# Fitting an antibody Fv to a helical site on a Sulfurovum beta-lactamase

A surface that mixes oily and charged side chains poses a chemical problem: a binder must cover the hydrophobic groups while replacing the hydrogen bonds that polar groups made with water. This largely helical site, on a beta-lactamase from an unclassified Sulfurovum, set leucines and aromatic rings among acids, bases and amides. All structures and outcomes described here were computed by a prediction model rather than measured, and real binding may differ.

Target, possibly a single domain of the protein: MATLQEAIDAFNNNELELSFKLFHELKSTNDADVLFYIGLHYKEGYGTAVDMDNALYYWKKANNKGSLDAKYRLLEITQTTSQCCKN

Starting Fv: VH: EVKLLESGGGLVKPGGSLKLSCTASGIKFKNFAMSWVRQIPEKRLEWVASIGDSGTAFYPDSVAGRFTISRDNVRNILYLQMSSLRSEDTALYYCARIFRLEYWGQGTLVTVSS VL: DIVMTQAAFSNPVTLGTSASISCRSTKSLVDSEGNNYLYWYLQKPGQSPQLLIYQNSNRFSGVPNRFSSSGSGTDFTLRISRVEAEDVGVYYCAQLLQIPVTFGGGTKLEIK

Modelled complex:
Amino acid sequence: MATLQEAIDAFNNNELELSFKLFHELKSTNDADVLFYIGLHYKEGYGTAVDMDNALYYWKKANNKGSLDAKYRLLEITQTTSQCCKN
Amino acid sequence: EVKLLESGGGLVKPGGSLKLSCTASGIKFKNFAMSWVRQIPEKRLEWVASIGDSGTAFYPDSVAGRFTISRDNVRNILYLQMSSLRSEDTALYYCARIFRLEYWGQGTLVTVSS
Amino acid sequence: DIVMTQAAFSNPVTLGTSASISCRSTKSLVDSEGNNYLYWYLQKPGQSPQLLIYQNSNRFSGVPNRFSSSGSGTDFTLRISRVEAEDVGVYYCAQLLQIPVTFGGGTKLEIK
Repeated sequence: MATLQEAIDAFNNNELELSFKLFHELKSTNDADVLFYIGLHYKEGYGTAVDMDNALYYWKKANNKGSLDAKYRLLEITQTTSQCCKN
Repeated sequence: EVKLLESGGGLVKPGGSLKLSCTASGIKFKNFAMSWVRQIPEKRLEWVASIGDSGTAFYPDSVAGRFTISRDNVRNILYLQMSSLRSEDTALYYCARIFRLEYWGQGTLVTVSS
Repeated sequence: DIVMTQAAFSNPVTLGTSASISCRSTKSLVDSEGNNYLYWYLQKPGQSPQLLIYQNSNRFSGVPNRFSSSGSGTDFTLRISRVEAEDVGVYYCAQLLQIPVTFGGGTKLEIK
């Protein structure tokens, strides 16, 4: 079982296939940071294909666990949608 | 190791403008929201602006319409464009990563005085 | 806006004894999922603020276990057991539940 720090280190070193694997191994912890990073990997295609549905799914879970990064990502998406429809 | 370094502070007259910069290293800057927080001398901390990784900005009413936060994700630089400056904007300005506000720069001092 | 309130000074403490710092918010900092958005920061003399406690109960990396935070809802207490000289500074509470992010006025800890 990888540690959170090992997964973050892989991410920062651009070992993105390893990074995605390690965060996936940590998924069962339901740690807010782990869930946020999984969403980020899906959004950017880091070690996986781009998948915005999974990105949003994991960010909603991360937000439910108190992730401020996820909270701001979801706020940003909501404001962009609202901006589009205001005119 | 995360490092944040602010610059661009100085003395400016009321009504003037100033642009602050913050360089970031040790993180994938483009993937994180960033913030400016200011500290008025001998007074409390005040959040001033945040920007998401896609460029959506958030401001409190005290600075809305006068300050603009922006980012250069290629050069890893966070900016704060300040205009219509007032004496109450005098403060030490920090950049910080919003995640938990756990990484702060050293601050750059802005003095607004006649 | 959520107002965060702290007393400006704690009583000076003797090294090796305990100190407590109080913080109050005008609104509950606990969300519907039970997450607490109360944060504690220390600003040592001449330094920028540094994170001590996040989400009321978690020490940030490298923070000694003699720091702890308790309370819920709107009333919070940071406790420092066995105060050391390096603990001198101003302690800020903050709420990150909602925008605008707001900070308490800070409580200065002094050593006798």

Numbering is sequential along each chain. Binder residues are labelled VH or VL, and all others belong to the target. Each mutant was made from the current lead, the best design up to that point.

## 1. VH p.Phe58Tyr

In the presence of VH p.Phe58Tyr, predicted binding to the target appeared enhanced. In CDR-H2, the phenylalanine had rested against target Leu75 and Gln79, whereas the tyrosine lay against Tyr72. The added hydroxyl may have favored a ring position beside this aromatic partner. Although the backbone of VL Leu97 lost a hydrogen bond to target Lys71, the mutant became the current lead.

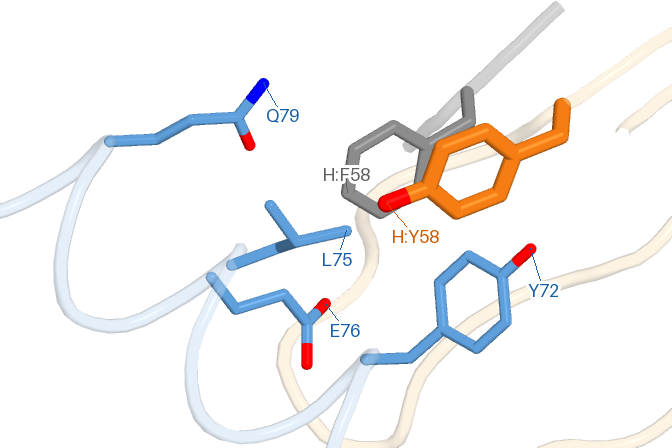
VH p.Phe58Tyr, with the old side chain in gray, the new one in orange, and target Tyr72, Leu75, Glu76 and Gln79 in blue. Only one of the repeated predictions is pictured each time, with dashes for its possible hydrogen bonds; the discussion ignores those that don't recur across predictions.

## 2. VH p.Asn31Val

Against the current lead, VH p.Asn31Val was predicted to be about equivalent. This CDR-H1 position kept its contact with target Leu40 and its backbone hydrogen bond to Arg73. Valine gave up both packing and hydrogen bonding with Tyr46 but touched Glu44, apparently an even exchange. Asparagine was retained.

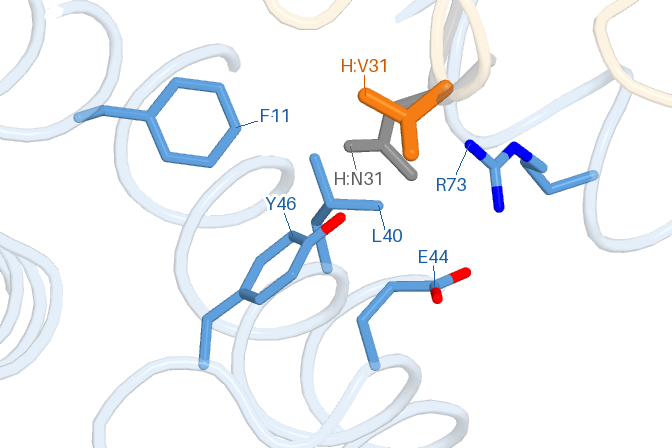
VH p.Asn31Val among target Phe11, Leu40, Glu44, Tyr46 and Arg73.

## 3. VL p.Leu96Ile

The change VL p.Leu96Ile loosened the binder's modelled hold. Both isomers reached from CDR-L3 to target Leu68, but VH Phe99 lost contact with target Asp69. Isoleucine branches closer to the backbone, so its shape may have fitted less well despite similar hydrophobicity. The change was dropped.

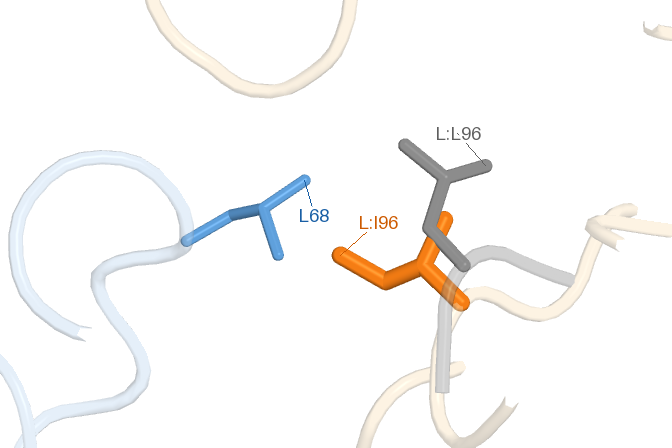
VL p.Leu96Ile beside target Leu68.

## 4. VL p.Asn35Gln

For VL p.Asn35Gln, the computed verdict was a loss. Either amide at this CDR-L1 position hydrogen-bonded to the backbone of target Asn64 and lay against Lys65 and Gly66, so the contacts did not explain the result. A longer, more flexible side chain may have cost more to hold in place. Asparagine stayed.

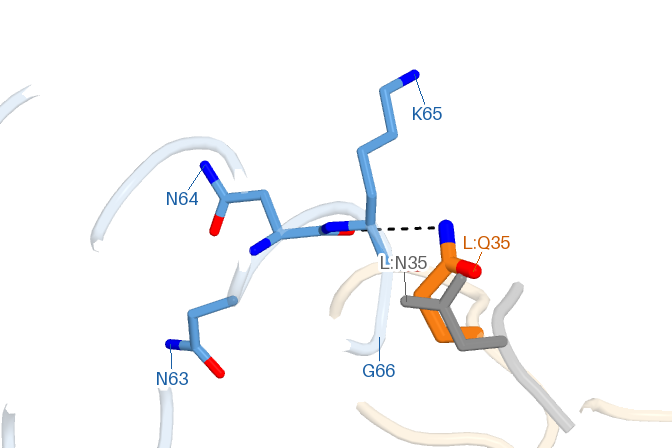
VL p.Asn35Gln alongside target Asn63, Asn64, Lys65 and Gly66.

## 5. VL p.Gln55Tyr

With VL p.Gln55Tyr, predicted binding appeared diminished. The CDR-L2 glutamine had only grazed target Lys65 and Gly66. Tyrosine settled against Gly66, but VL Ile99 lost its packing with target Tyr72, suggesting that the bulky ring was accommodated at a cost elsewhere. The lead was unchanged.

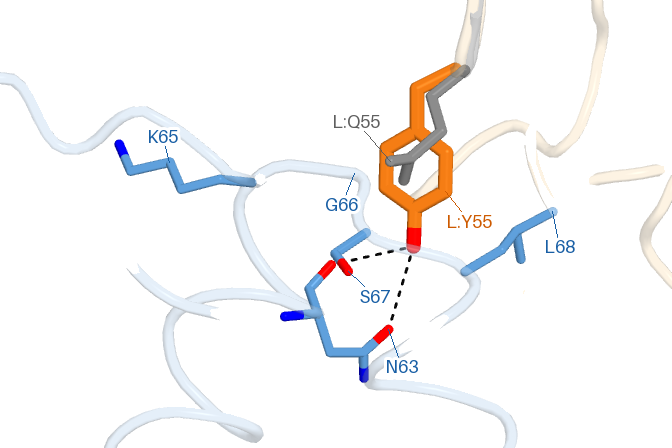
VL p.Gln55Tyr near target Lys65, Gly66, Ser67 and Leu68, with the old binder laid onto the new pose.

## 6. VH p.Gly26Asn

Compared with the current lead, VH p.Gly26Asn was predicted to bind more weakly. Glycine and asparagine alike only brushed target Asn12, leaving no explanation in the contacts. CDR-H1 may have benefited from the backbone freedom of glycine, which was kept.

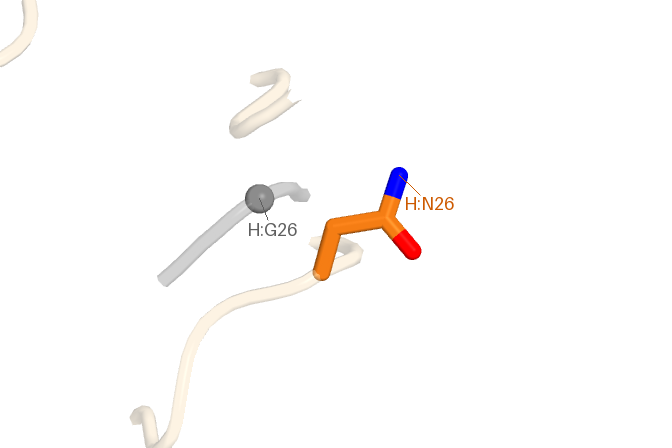
VH p.Gly26Asn, with no target residue close enough to be drawn.

## 7. VH p.Gly55Val

The effect of VH p.Gly55Val was a looser predicted hold. Neither residue made a lasting contact with the target, so the cause probably lay within CDR-H2. Glycine can adopt turn conformations that are costly for a β-branched residue such as valine. The mutant was set aside.

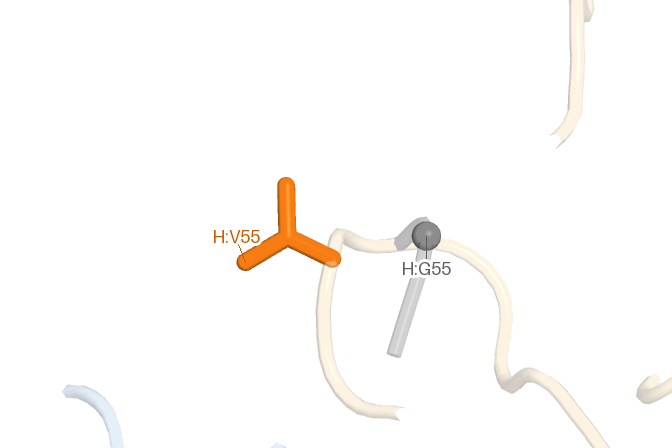
VH p.Gly55Val, with no target residue within drawing range.

## 8. VH p.Gly52Lys

The verdict on VH p.Gly52Lys was a large predicted loss. This CDR-H2 glycine had scarcely reached target Glu76, while lysine pressed against Tyr72. The new contact presumably could not repay the cost of fitting a long, charged side chain into a confined space. Glycine remained.

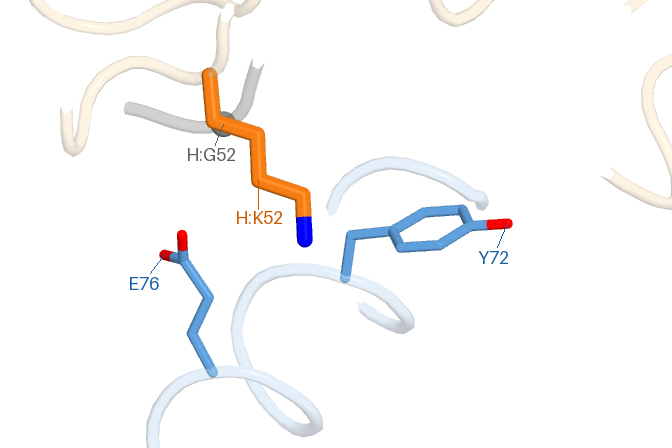
VH p.Gly52Lys near target Tyr72 and Glu76.

## 9. VH p.Gly55Thr

In the presence of VH p.Gly55Thr, modelled binding appeared greatly diminished. Threonine, like glycine and valine before it, found no stable partner on the target. With both a polar and a nonpolar β-branched residue disfavored, loop geometry seemed a likelier cause than polarity. The change was discarded.

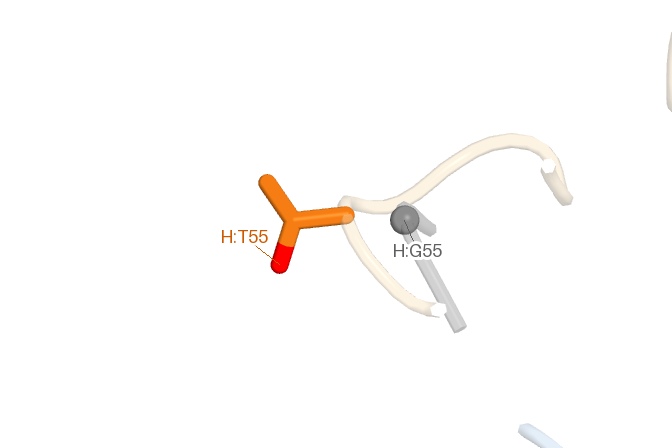
VH p.Gly55Thr, with no target residue near enough to show.

## 10. VL p.Asn35Gly

Relative to the current lead, VL p.Asn35Gly gave far weaker predicted binding. Removing the side chain erased the hydrogen bond to the backbone of target Asn64 and the packing against Lys65 and Gly66. Together with the glutamine mutant, this suggested that both the amide and its reach mattered. Asparagine was again retained.

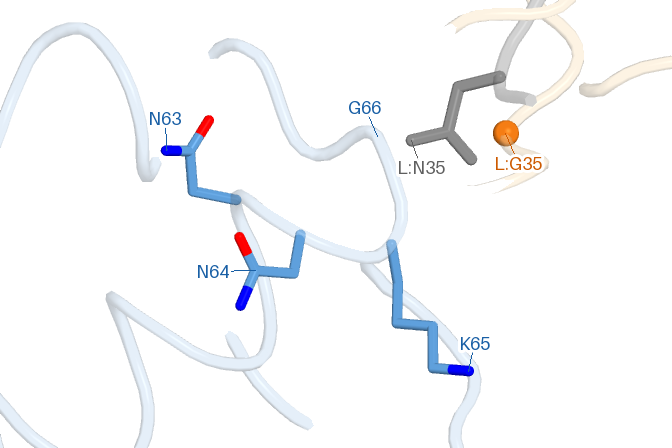
VL p.Asn35Gly facing target Asn63, Asn64, Lys65 and Gly66.

## 11. VH p.Ile98Ser

The change VH p.Ile98Ser tightened the predicted hold. The CDR-H3 isoleucine had made no persistent target contact, and serine only skimmed Asp69. Elsewhere, VL Ser61 gained a hydrogen bond to target Gln5, and VL Gln55 packed against Gly66.

There were apparent costs too: VH Phe99 and VH Arg100 lost packing with target Asp69 and Asp33, respectively, and VH Glu102 approached the like-charged Asp69. The smaller residue may have let the Fv settle into a better overall fit. This mutant became the current lead.

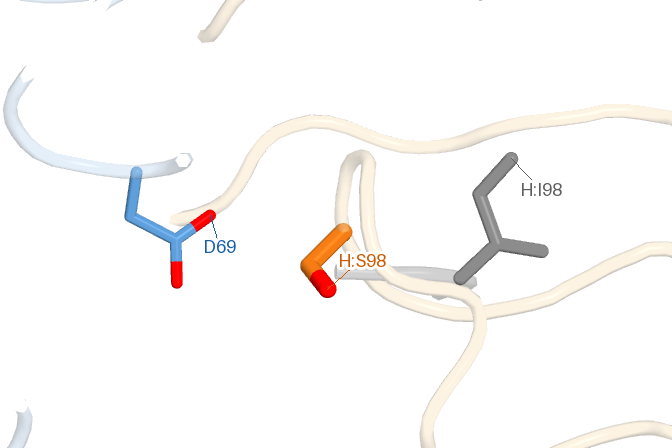
VH p.Ile98Ser near target Asp69, with the old binder laid onto the new pose.

## 12. VH p.Gly52His / VL p.Tyr37Ala

For VH p.Gly52His / VL p.Tyr37Ala, the computed verdict was a heavy loss. Histidine met target Tyr72, as lysine had, while alanine removed the CDR-L1 ring that had covered Gly66 and Leu68. Packing also disappeared between VH Asp53 and target Arg73, VH Thr56 and Glu76, and VL Asn35 and Gly66. Crowding at one position and a gap at the other were both plausible, but their effects could not be separated. Neither change was kept.

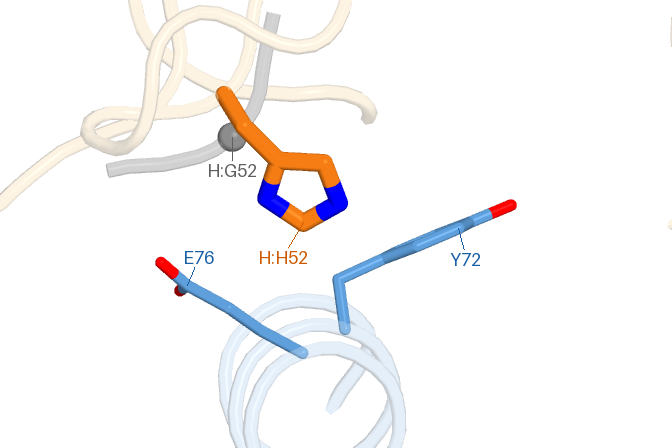
VH p.Gly52His beside target Tyr72 and Glu76.

## 13. VL p.Tyr37Asp

With VL p.Tyr37Asp, predicted binding appeared reduced. Aspartate formed a salt bridge with target Lys71 in place of the ring's packing against Gly66 and Leu68. VL Gln55 moved its hydrogen bond from the backbone of target Lys65 to that of Gly66, while VL Asn35 lost packing with Lys65 and VH Thr56 with Glu76. Charges must shed water to pair, so the bridge probably returned less than the ring had provided. Tyrosine stayed.

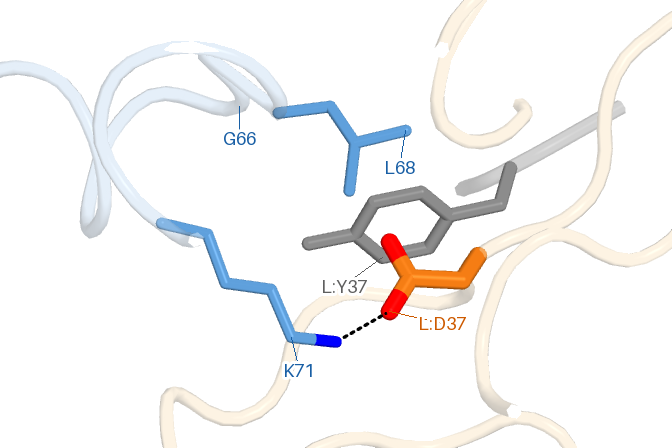
VL p.Tyr37Asp with target Gly66, Leu68 and Lys71.

## 14. VH p.Asn31Val

Tried again on the lead that now carried VH Ser98, VH p.Asn31Val was predicted to be roughly equivalent. Here asparagine had hydrogen-bonded to both target Glu44 and Tyr46. Valine lost those bonds but packed against Leu40 and Glu44 and kept the backbone bond to Arg73. The amide's bonds therefore seemed to offer little net advantage, and the lead was left as it was.

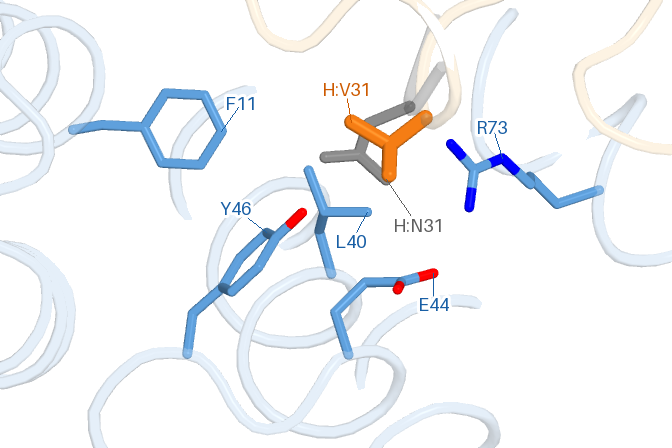
VH p.Asn31Val with target Phe11, Leu40, Glu44, Tyr46 and Arg73.

## 15. VH p.Thr56Ile / VL p.Ile99Leu

Together, VH p.Thr56Ile / VL p.Ile99Leu made the modelled hold tighter. In CDR-H2, isoleucine gave up threonine's hydrogen bond to target Glu76, kept the packing there and extended it to Gln79. In CDR-L3, leucine lay against target Tyr72 as its predecessor had. VH Ser54 and VH Tyr58 also gained packing with Glu76. Better coverage of the methylene groups in these polar target side chains may have helped, although neither change could be credited alone. Both were carried forward.

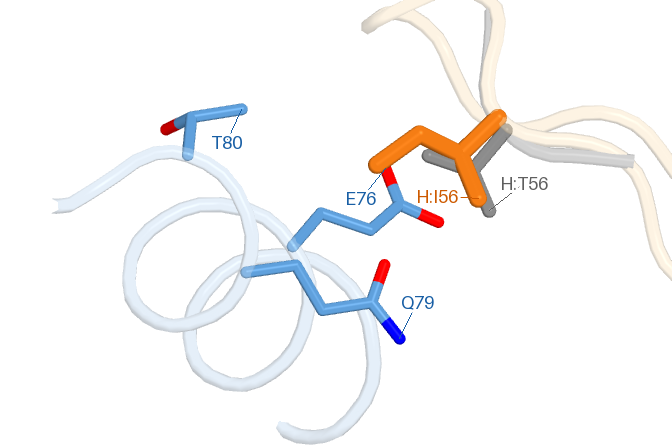
VH p.Thr56Ile beside target Glu76, Gln79 and Thr80.

## 16. VH p.Phe32Tyr

The computed verdict on VH p.Phe32Tyr was a gain. The CDR-H1 phenylalanine had packed against target Phe11 and Tyr37. Tyrosine packed against Phe11 and Asn12 and hydrogen-bonded to target Asn12 and Tyr37. VH Ile27 and VH Lys28 also closed onto Asn12, the latter adding a backbone hydrogen bond. A ring with a polar tip seemed well matched to an aromatic patch edged with hydrogen-bonding groups. The mutant became the current lead.

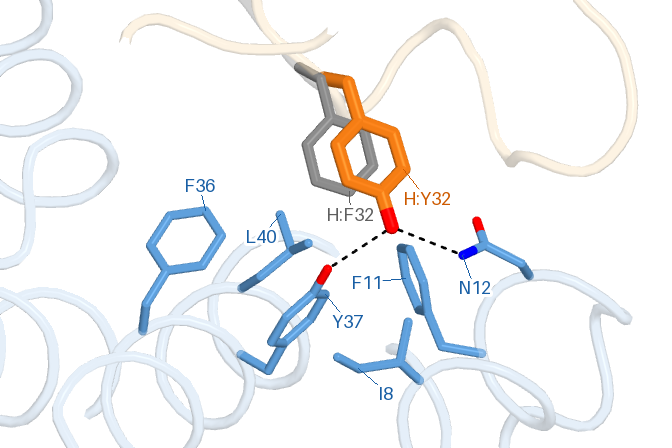
VH p.Phe32Tyr among target Ile8, Phe11, Asn12, Phe36, Tyr37 and Leu40.

## 17. VH p.Glu102Pro / VL p.Tyr37Asn

In the presence of VH p.Glu102Pro / VL p.Tyr37Asn, predicted binding appeared sharply diminished. Proline removed the CDR-H3 negative charge near target Asp69, which gained a hydrogen bond from VH Ser98. Asparagine bonded to target Lys71 but gave up the ring's contacts with Gly66 and Leu68. The binder shifted, separating VH Tyr32 from target Asn12 and VH Lys28 from Leu16. The missing ring, proline's rigid backbone or both may have outweighed any relief of repulsion. Neither change was adopted.

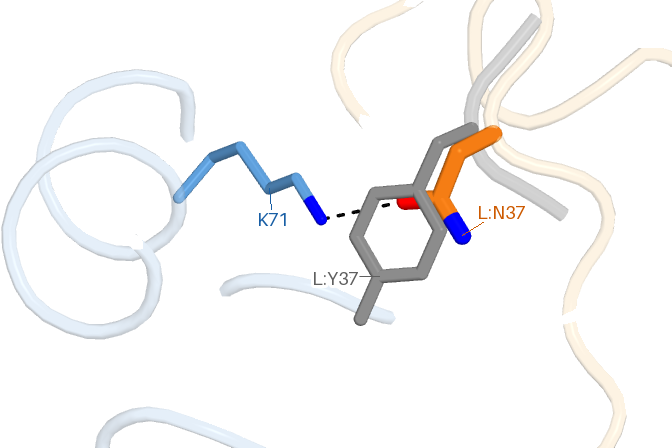
VL p.Tyr37Asn near target Lys71, with the old binder laid onto the new pose.

## The resulting design

Mutant 16 was the best overall and was predicted to bind far better than the starting Fv. It carried VH p.Phe32Tyr / p.Thr56Ile / p.Phe58Tyr / p.Ile98Ser and VL p.Ile99Leu, and its interface was modelled with confidence.

Final Fv: VH: EVKLLESGGGLVKPGGSLKLSCTASGIKFKNYAMSWVRQIPEKRLEWVASIGDSGIAYYPDSVAGRFTISRDNVRNILYLQMSSLRSEDTALYYCARSFRLEYWGQGTLVTVSS VL: DIVMTQAAFSNPVTLGTSASISCRSTKSLVDSEGNNYLYWYLQKPGQSPQLLIYQNSNRFSGVPNRFSSSGSGTDFTLRISRVEAEDVGVYYCAQLLQLPVTFGGGTKLEIK

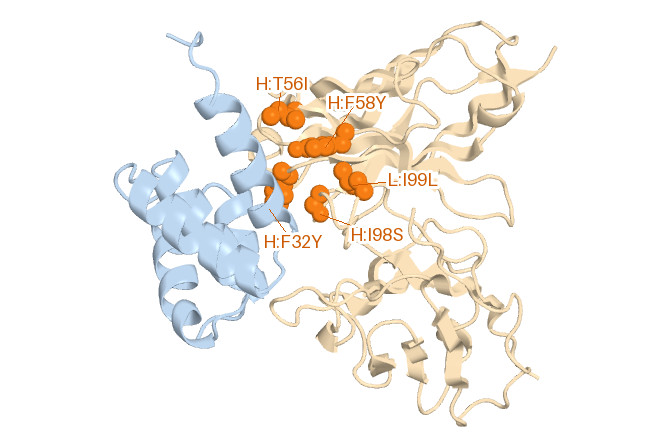
The whole final complex, with the target in pale blue, the binder in pale orange and the side chains that differ from the start as orange spheres.

## What this target asked of a binder

The predictions favored aromatic and aliphatic side chains over target Phe11, Leu68 and Tyr72. VH Tyr32 covered the first, VL Tyr37 and VL Leu96 the second, and VH Tyr58, VH Phe99 and VL Leu99 the third. Tyrosine was preferred to phenylalanine at VH 32 and VH 58, where polar partners lay within reach; in the final model, VH Tyr58 also hydrogen-bonded to target Glu76. Small, polar serine was preferred to isoleucine at VH 98, and VH Ile56 was favored in combination with VL Leu99.

Around this packing, the models favored the short amide of VL Asn35 against the backbone of target Asn64, while VH 31 accepted either asparagine or valine. Salt bridges from VH Asp53 to target Arg73 and from VH Arg100 to Asp33 were present in both the starting and final designs, but were never tested directly.

The predictions argued against replacing the glycines at VH 26, 52 and 55, placing a bulky ring at VL 55, moving the branch point at VL 96, lengthening or removing the side chain of VL Asn35, or trading the VL Tyr37 ring for a polar contact with target Lys71.